# Designing an antibody Fv against a Lachnospiraceae lysozyme

The target is a Lachnospiraceae protein annotated as a lysozyme, possibly just one domain of it.

Target sequence: MIDVRRAVIKLDGFAEDDAEDIRRCLMTLYSVRVGEQPLDRDFGIDNSFLDRPVNIAKNLFALEVIEKTKKYEKRAEVDKVEYEFQKTGQMIPIIYLKKRGDEA

Starting Fv: VH: EVQLVQSGAEVKKPGESLKISCKGSGYTFTDYDISWVRQMPGKGLEWMGFIYPKLTVINYAPSFQGQVTISADKSISTAYLQWSSLKASDTAMYYCAREINDDDKLGLDSWGQGTLVTVSS VL: DIQMTQSPSSLSASVGDRVTITCRASQSVKNYLAWYQQKPGKAPKLLIYAASSLQSGVPSRFSGSGSGTDFTLTISSLQPEDFATYYCQQINGLPYTFGQGTKVEIK

Predicted starting complex, target first:
């Protein structure tokens, strides 16, 4: 079971002030469900994929995170997504981000 | 024809680093998970983890978390398994295998030939 | 973790015999169960996926059955080339897990 509410954000290569601001922005982005932000209904994460088989759900969730980060946090790009097991049997996403390069 | 070709056998000493490779051909490499499977001498199969190269999605079995690094280079259709400091207990055969990402077909349908890693003083 | 337990650990049988290997899961894995054959010195080969579906190129003497927690691999008429170790694997949840294996020896 993937526990998206406890996702961990790992930033690499950012100045300390930028890192704190980016982390705050990403925590908000990843904790809001699509449709719940009144001023922008596309803001947040669409969690509908989590009902799919785990071999599918893990990749669809990563795609959603990558696309929403690209749209809403221009200073960062997702480098990789890992999942770690908790003692409860749940998996927590670990989202690694790096500075976004030029428009590549 | 789907093929997974692994790097050759390795003989190492404890404490050394190692990176072994698994090159896929005959299919769209980035569309499928690659799993790594360990088989210790005379023992059964152990799933170590996977990578989905398209998005760099990685998961490790709990006993391998922090013990190895799984990665891929999409430009050359190659997955990697890497140790920063080998132990004698890492002596085993290591297989890579392609995993189908399909609700209706599940399993490791193509396997590499294996890479034997021997770690001894 | 979902534990997979195979029975028997080993068996000996004659060419032509019907061989049955069982695999039990510690919790339901639905039909997300695969069977593999491994010959000495070789990589495993997928035989059965989705509990009962035969992989392309696998002889029809192999069949799989079961769902939930109890699964069976059957070889209807054992051939000399079926001397191998057989593994089940659940793919219902991470981490994926294998059974401990069943070695089939020909008398």
């Amino acid at each position: 079971m993937i526990d998206v509410r406890r996702a961990v954000i790992k930033l690499d290569g950012f100045a300390e002030d930028d890192a704190e601001d980016i982390r705050r922005c990403l925590m908000t982005l990843y904790s809001v469900r699509v449709g719940e932000q009144p001023l922008d209904r596309d803001f947040g994460i669409d969690n509908s994929f989590l009902d799919r088989p785990v071999n599918i759900a893990k990749n669809l969730f990563a795609l959603e995170v990558i696309e929403k980060t690209k749209k809403y946090e221009k200073r960062a790009e997702v480098d990789k997504v890992e999942y770690e097991f908790q003692k409860t049997g749940q998996m927590i996403p670990i989202i690694y981000l790096k500075k976004r390069g030029d428009e590549a | 024809e789907v093929q997974l070709v692994q790097s050759g056998a390795e003989v190492k000493k404890p404490g050394e680093s190692l990176k072994i490779s698994c090159k896929g051909s005959g299919y769209t490499f980035t569309d499928y998970d690659i799993s790594w499977v360990r088989q210790m001498p005379g023992k059964g199969l152990e799933w170590m983890g996977f990578i989905y190269p398209k998005l760099t999605v990685i998961n490790y079995a709990p006993s391998f978390q922090g013990q190895v690094t799984i990665s891929a280079d999409k430009s050359i259709s190659t997955a990697y398994l890497q140790w920063s400091s080998l132990k004698a207990s890492d002596t085993a055969m290591y297989y890579c295998a392609r995993e189908i990402n399909d609700d209706d077909k599940l399993g490791l349908d193509s396997w590499g030939q294996g890479t034997l890693v021997t770690v001894s003083s | 973790d979902i534990q997979m337990t195979q029975s028997p650990s080993s068996l000996s049988a004659s060419v032509g015999d019907r061989v049955t290997i069982t695999c039990r899961a510690s919790q339901s894995v639905k039909n997300y169960l695969a069977w593999y054959q491994q010959k000495p010195g070789k990589a495993p080969k997928l035989l059965i996926y989705a509990a009962s579906s035969l992989q392309s190129g696998v002889p029809s003497r192999f069949s799989g059955s079961g769902s939930g927690t109890d699964f069976t691999l059957t070889i209807s008429s054992l051939q000399p080339e079926d001397f191998a170790t057989y593994y089940c694997q659940q793919i219902n949840g991470l981490p994926y897990t294998f059974g401990q294996g069943t070695k089939v020896e020909i008398k």

The site combines a helical face running from V54 to I66, the preceding loop residues R52 and P53, and a strand surface made of D79 to F85 plus M91. Binder residues always carry VH or VL here, and unprefixed residues are the target's. Numbering is sequential along each chain, so it may differ from antibody schemes.

Every structure and binding outcome below is computed, with no experimental measurement behind it. Each trial mutates the best design so far, the working design, and is compared with it.

## Around target N55 and N59

Trial 1 evaluates VL Y96S, and the result is a tighter predicted binder than the starting design. This CDR-L3 tyrosine only grazes N55, and the serine has no steady target contact, but nearby VL L94 now packs against K58. Removing a bulky ring may let the loop settle closer. VL Y96S goes into the working design.

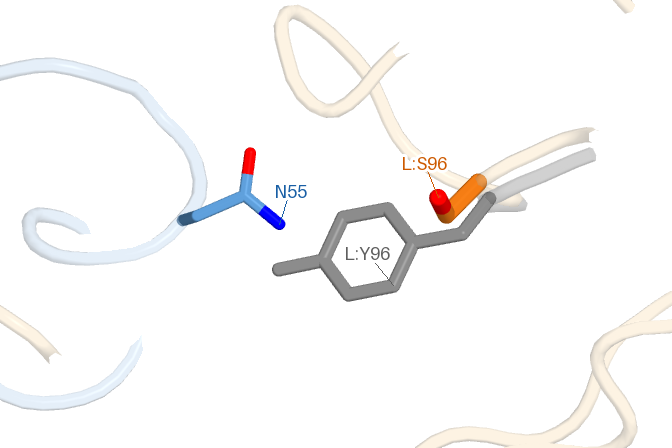
VL Y96S beside target N55, with the old side chain gray, the new one orange and target residues blue. These views use one predicted model apiece and draw its polar contacts as dashes; the text follows the consensus of the predictions, so the two can differ.

In trial 2, VH Y52H behaves as a badly compromised binder in the prediction. Either ring at this CDR-H2 position packs on target N59. VH L55 trades A62 for target N59, and VL I91 picks up N55. Those shifts hardly explain so large a drop, though histidine may be too polar for the spot. The tyrosine stays.

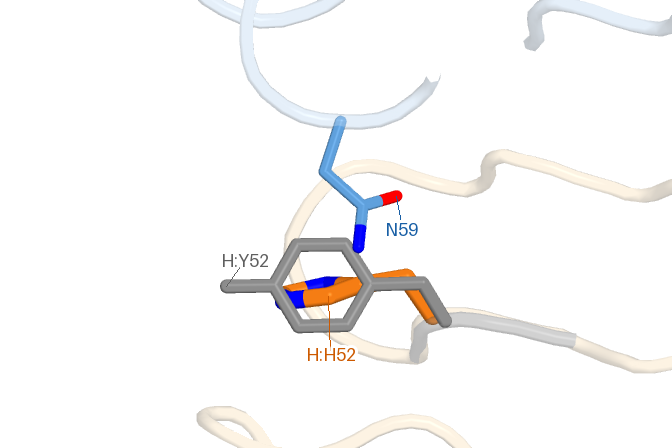
VH Y52H with target N59.

Carrying VH N101L in trial 3, the Fv is predicted to bind about as well as the working design. The CDR-H3 asparagine brushes I56, while leucine brushes N55, I56, K58 and target N59, and VH L106 gains packing on P53. Such glancing contacts apparently add little, and the mutation is not kept.

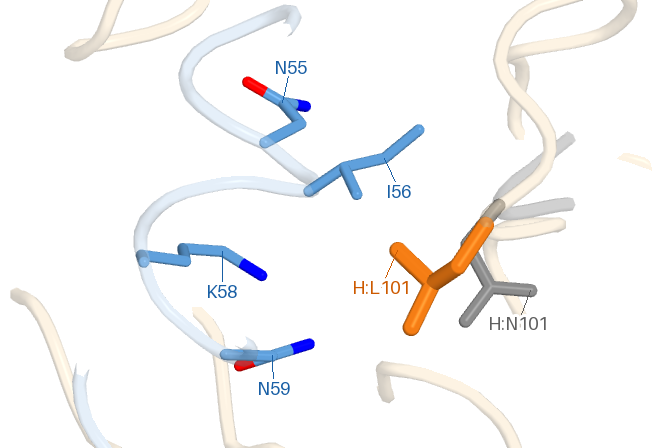
VH N101L with target N55, I56, K58 and N59.

## CDR-L3 and the target's strands

Let's talk about trial 4, VH N59Y with VL Y32R. The pair sharply hurts predicted binding. VH N59, in CDR-H2, hydrogen-bonds to the Y83 backbone and packs on Y83 and F85. Tyrosine packs on Y83 and M91 but gives up the hydrogen bond and F85, and VL L94 loses K58 and F85. In CDR-L1, the arginine packs on P53 as VL Y32 does. Losing a short amide suited to a strand edge is a plausible cause, but neither mutation is tested alone. Both are dropped.

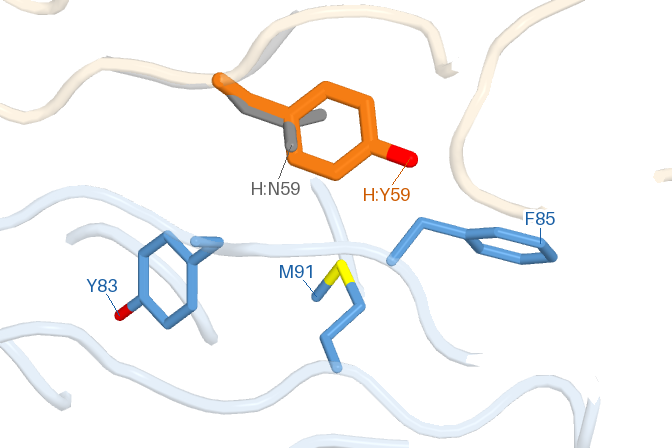
VH N59Y with target Y83, F85 and M91.

Trial 5 sets VH T56S plus VL L94F against the working design, and the prediction is far worse. Serine preserves the CDR-H2 threonine's packing on K80 and backbone hydrogen bond with V81. Phenylalanine keeps the leucine's F85 and M91 contacts but swaps K58 for V54. Elsewhere, VH F50, VH V57 and VH L106 gain packing, yet VH N59 loses its Y83 hydrogen bond and F85 contact. The larger ring may crowd this corner, although the serine could share the blame. Neither is kept.

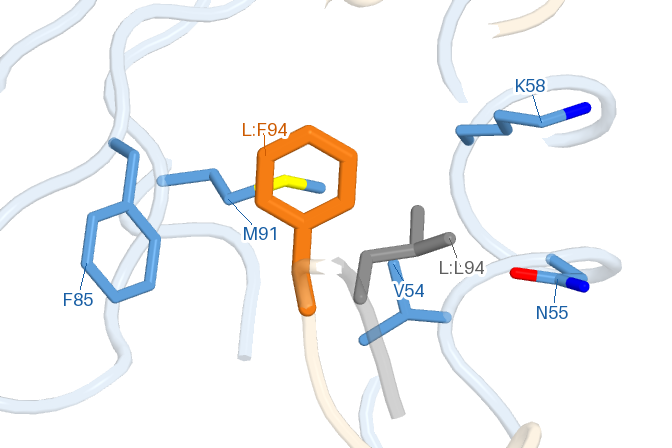
VL L94F with target V54, N55, K58, F85 and M91.

Trial 6 evaluates VL I91L, giving a binder predicted to be about as tight as the working design. Isoleucine barely reaches N55, whereas the leucine variant forms a backbone hydrogen bond to it. That brings no clear benefit, so isoleucine remains.

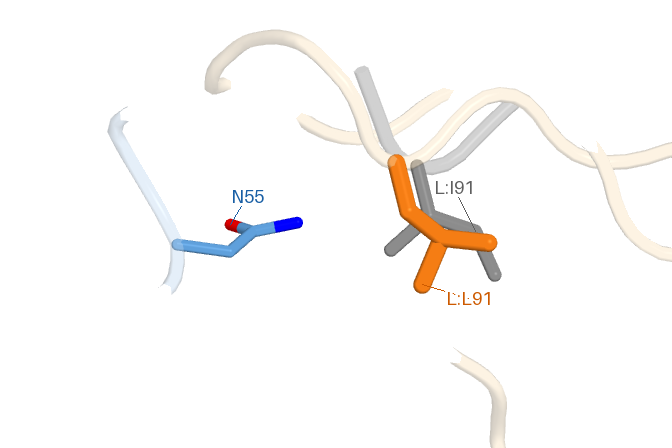
VL I91L with target N55.

VL P95G, in trial 7, behaves as a weaker binder in the model. Proline packs on F85, while glycine only skims K58 and M91, and the VH N59 hydrogen bond to Y83 disappears. Proline probably provides both a nonpolar surface and the stiffness that holds CDR-L3 in place. It is retained.

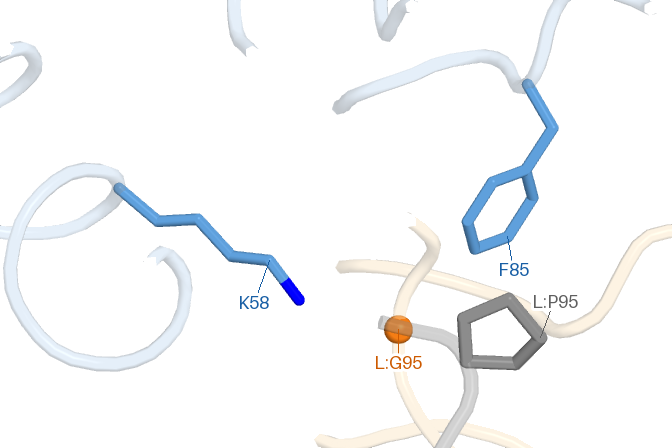
VL P95G with target K58 and F85.

## The VH loops along the helix

Carrying VH D33S and VH K105G in trial 8, the Fv is predicted to be a much weaker binder. VH D33, in CDR-H1, forms a salt bridge with K58 and hydrogen-bonds to target N59, while VH K105 in CDR-H3 has no steady contact. The variant cannot be placed reliably on the target, so its contacts are unknown. Losing the carboxylate is the obvious suspect, but glycine could also loosen CDR-H3. Both are discarded.

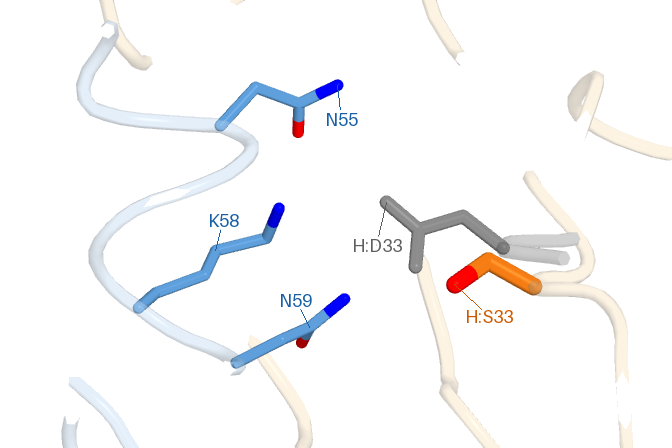
VH D33S with target N55, K58 and N59.

Now for trial 9, VH L55I, which hurts predicted binding. Both isomers pack on A62, L63 and I66 from CDR-H2, so the contacts don't explain the loss. Branching next to the backbone may suit the loop or this hydrophobic patch less well. Leucine stays.

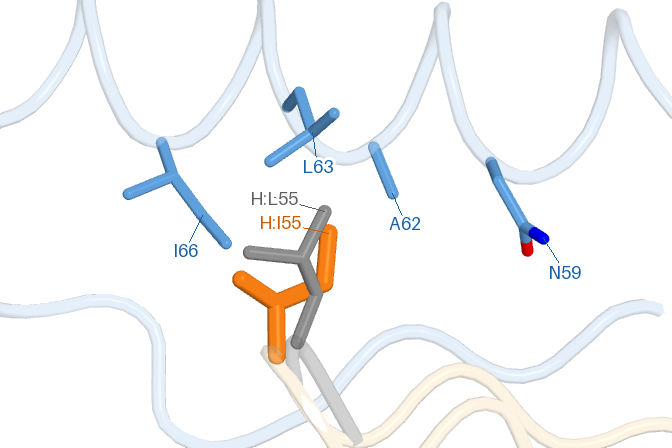
VH L55I with target N59, A62, L63 and I66.

Trial 10 compares VH L106Y with the working design, and it is computed to be far worse. Leucine just reaches I56, tyrosine packs against it, and VL N92 gains a backbone hydrogen bond with V54. However, the salt bridge from VH D103 to R52 breaks. The ring may displace CDR-H3, costing more than the extra packing returns, and it is not adopted.

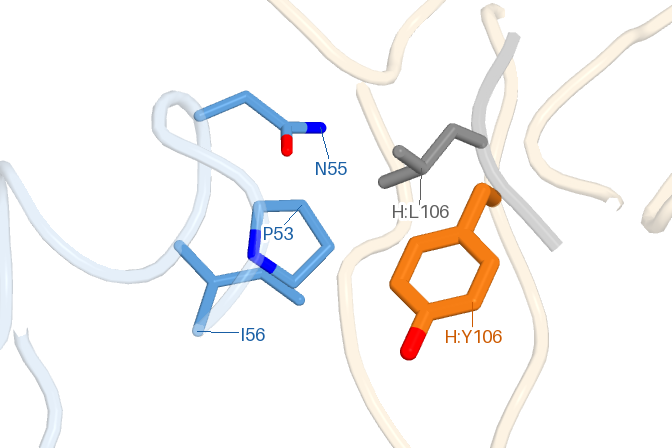
VH L106Y with target P53, N55 and I56.

Trial 11 evaluates VH Y52W with VH L55V, yielding a looser predicted binder. Tryptophan keeps the contact with target N59 and adds L63, but the shorter valine holds only I66, losing A62 and L63. Valine branches like isoleucine, so the result fits trial 9, though tryptophan's share is unknown. The working design is unchanged.

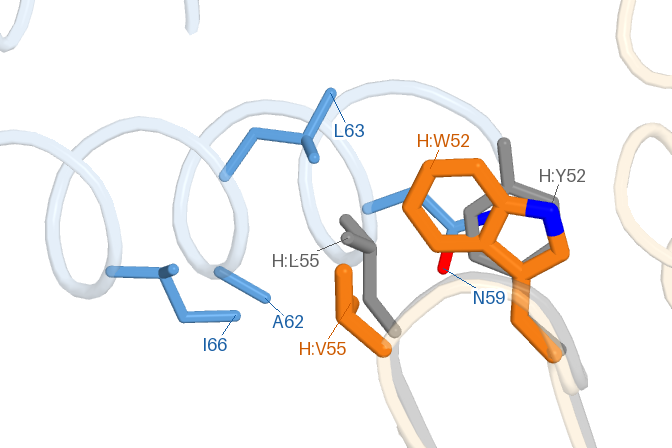
VH L55V and VH Y52W with target N59, A62, L63 and I66.

## CDR-H3 and the light chain side

In trial 12, VH L108F behaves as a roughly equivalent binder in the prediction. Neither side chain at this CDR-H3 position has steady target contact, which probably explains the indifference. It is not carried forward.

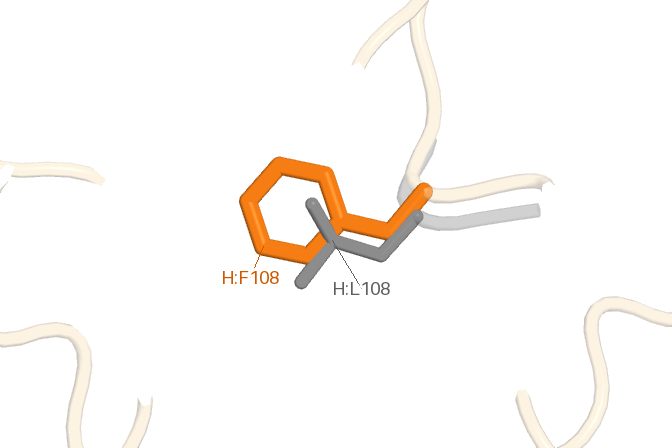
VH L108F, with no target residue close enough to draw.

Carrying VH D103E and VL G93D in trial 13, the Fv is expected to bind more strongly than the working design. Glutamate keeps the R52 salt bridge and, being longer, also packs on P53 and I56. In CDR-L3, glycine only grazes V54 and N55, whereas aspartate packs on V54. Neighboring VL N92 gains backbone hydrogen bonds with V54 and N55. The two loops seem to fit the start of the helix more snugly, but the credit cannot be divided. Both mutations join the working design.

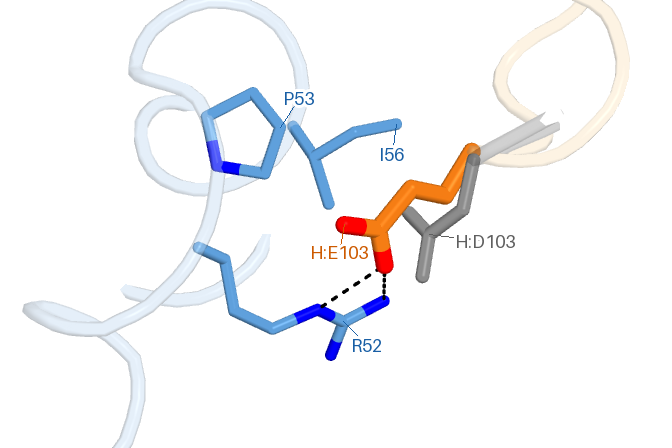
VH D103E with target R52, P53 and I56.

Take VH L106K with VL L94M in trial 14. Together they severely hurt predicted binding. VH L106 now packs on I56, and VL L94 on V54, K58, F85 and M91. The variant adopts a different pose, with lysine brushing Q90 and methionine lying against R5. A charge beside I56 or a more flexible side chain at VL 94 could each unseat the Fv. Both leucines stay.

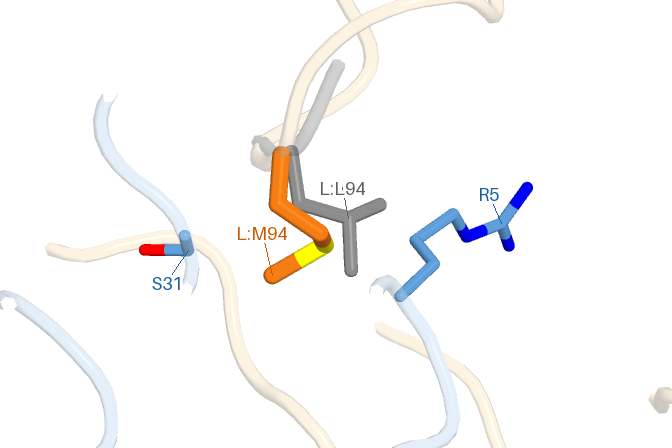
VL L94M with target R5 and S31, the old binder laid onto the new pose.

Trial 15 puts VH Y52L plus VL I91T against the working design, and the prediction is about even. Leucine still packs on target N59, and threonine keeps the backbone hydrogen bond to N55 that VL I91 now makes. VH V57 takes over A62 from VH L55, and VH L106 gains N55. Alongside trial 2, this suggests that hydrophobic character matters more than a ring at VH 52, though the threonine could mask a cost. Neither is kept.

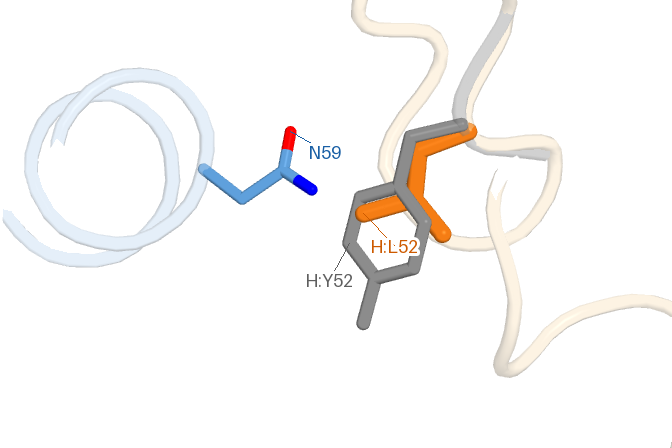
VH Y52L with target N59.

## The whole interface

The best design comes from trial 13 and carries VL Y96S, VL G93D and VH D103E. It is predicted to bind far better than the start, with a confidently modelled interface.

Final Fv: VH: EVQLVQSGAEVKKPGESLKISCKGSGYTFTDYDISWVRQMPGKGLEWMGFIYPKLTVINYAPSFQGQVTISADKSISTAYLQWSSLKASDTAMYYCAREINDEDKLGLDSWGQGTLVTVSS VL: DIQMTQSPSSLSASVGDRVTITCRASQSVKNYLAWYQQKPGKAPKLLIYAASSLQSGVPSRFSGSGSGTDFTLTISSLQPEDFATYYCQQINDLPSTFGQGTKVEIK

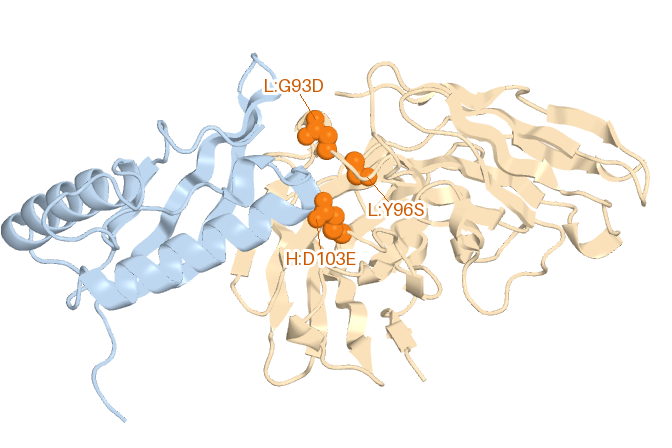
The final complex, with the target pale blue, the binder pale orange and side chains that differ from the start as orange spheres.

The predictions favor acidic partners for the target's basic residues: VH D33 for K58 and VH E103 for R52. Along the helix, they favor leucine at VH 55 over A62, L63 and I66, a largely hydrophobic side chain at VH 52 against target N59, and leucine at VH 106 beside I56.

At the strand edge, the favored design pairs the backbone of VH T56 with V81 and that of VH I58 with V81 and Y83, while VH N59 hydrogen-bonds to Y83. In CDR-L3, VL L94 and VL P95 cover F85, VL N92 and VL D93 meet the start of the helix, and a small serine is preferred to tyrosine at VL 96. VH 101, VH 108 and VL 91 appear tolerant of the substitutions tried.

The predictions argue against histidine at VH 52, beta-branching at VH 55, glycine at VL 95 and tyrosine at VH 106. Paired mutations also counsel caution about replacing VH D33, VH N59 or VL L94. Above all, avoid extra bulk that gains packing at the expense of a salt bridge or the hydrogen bond to Y83.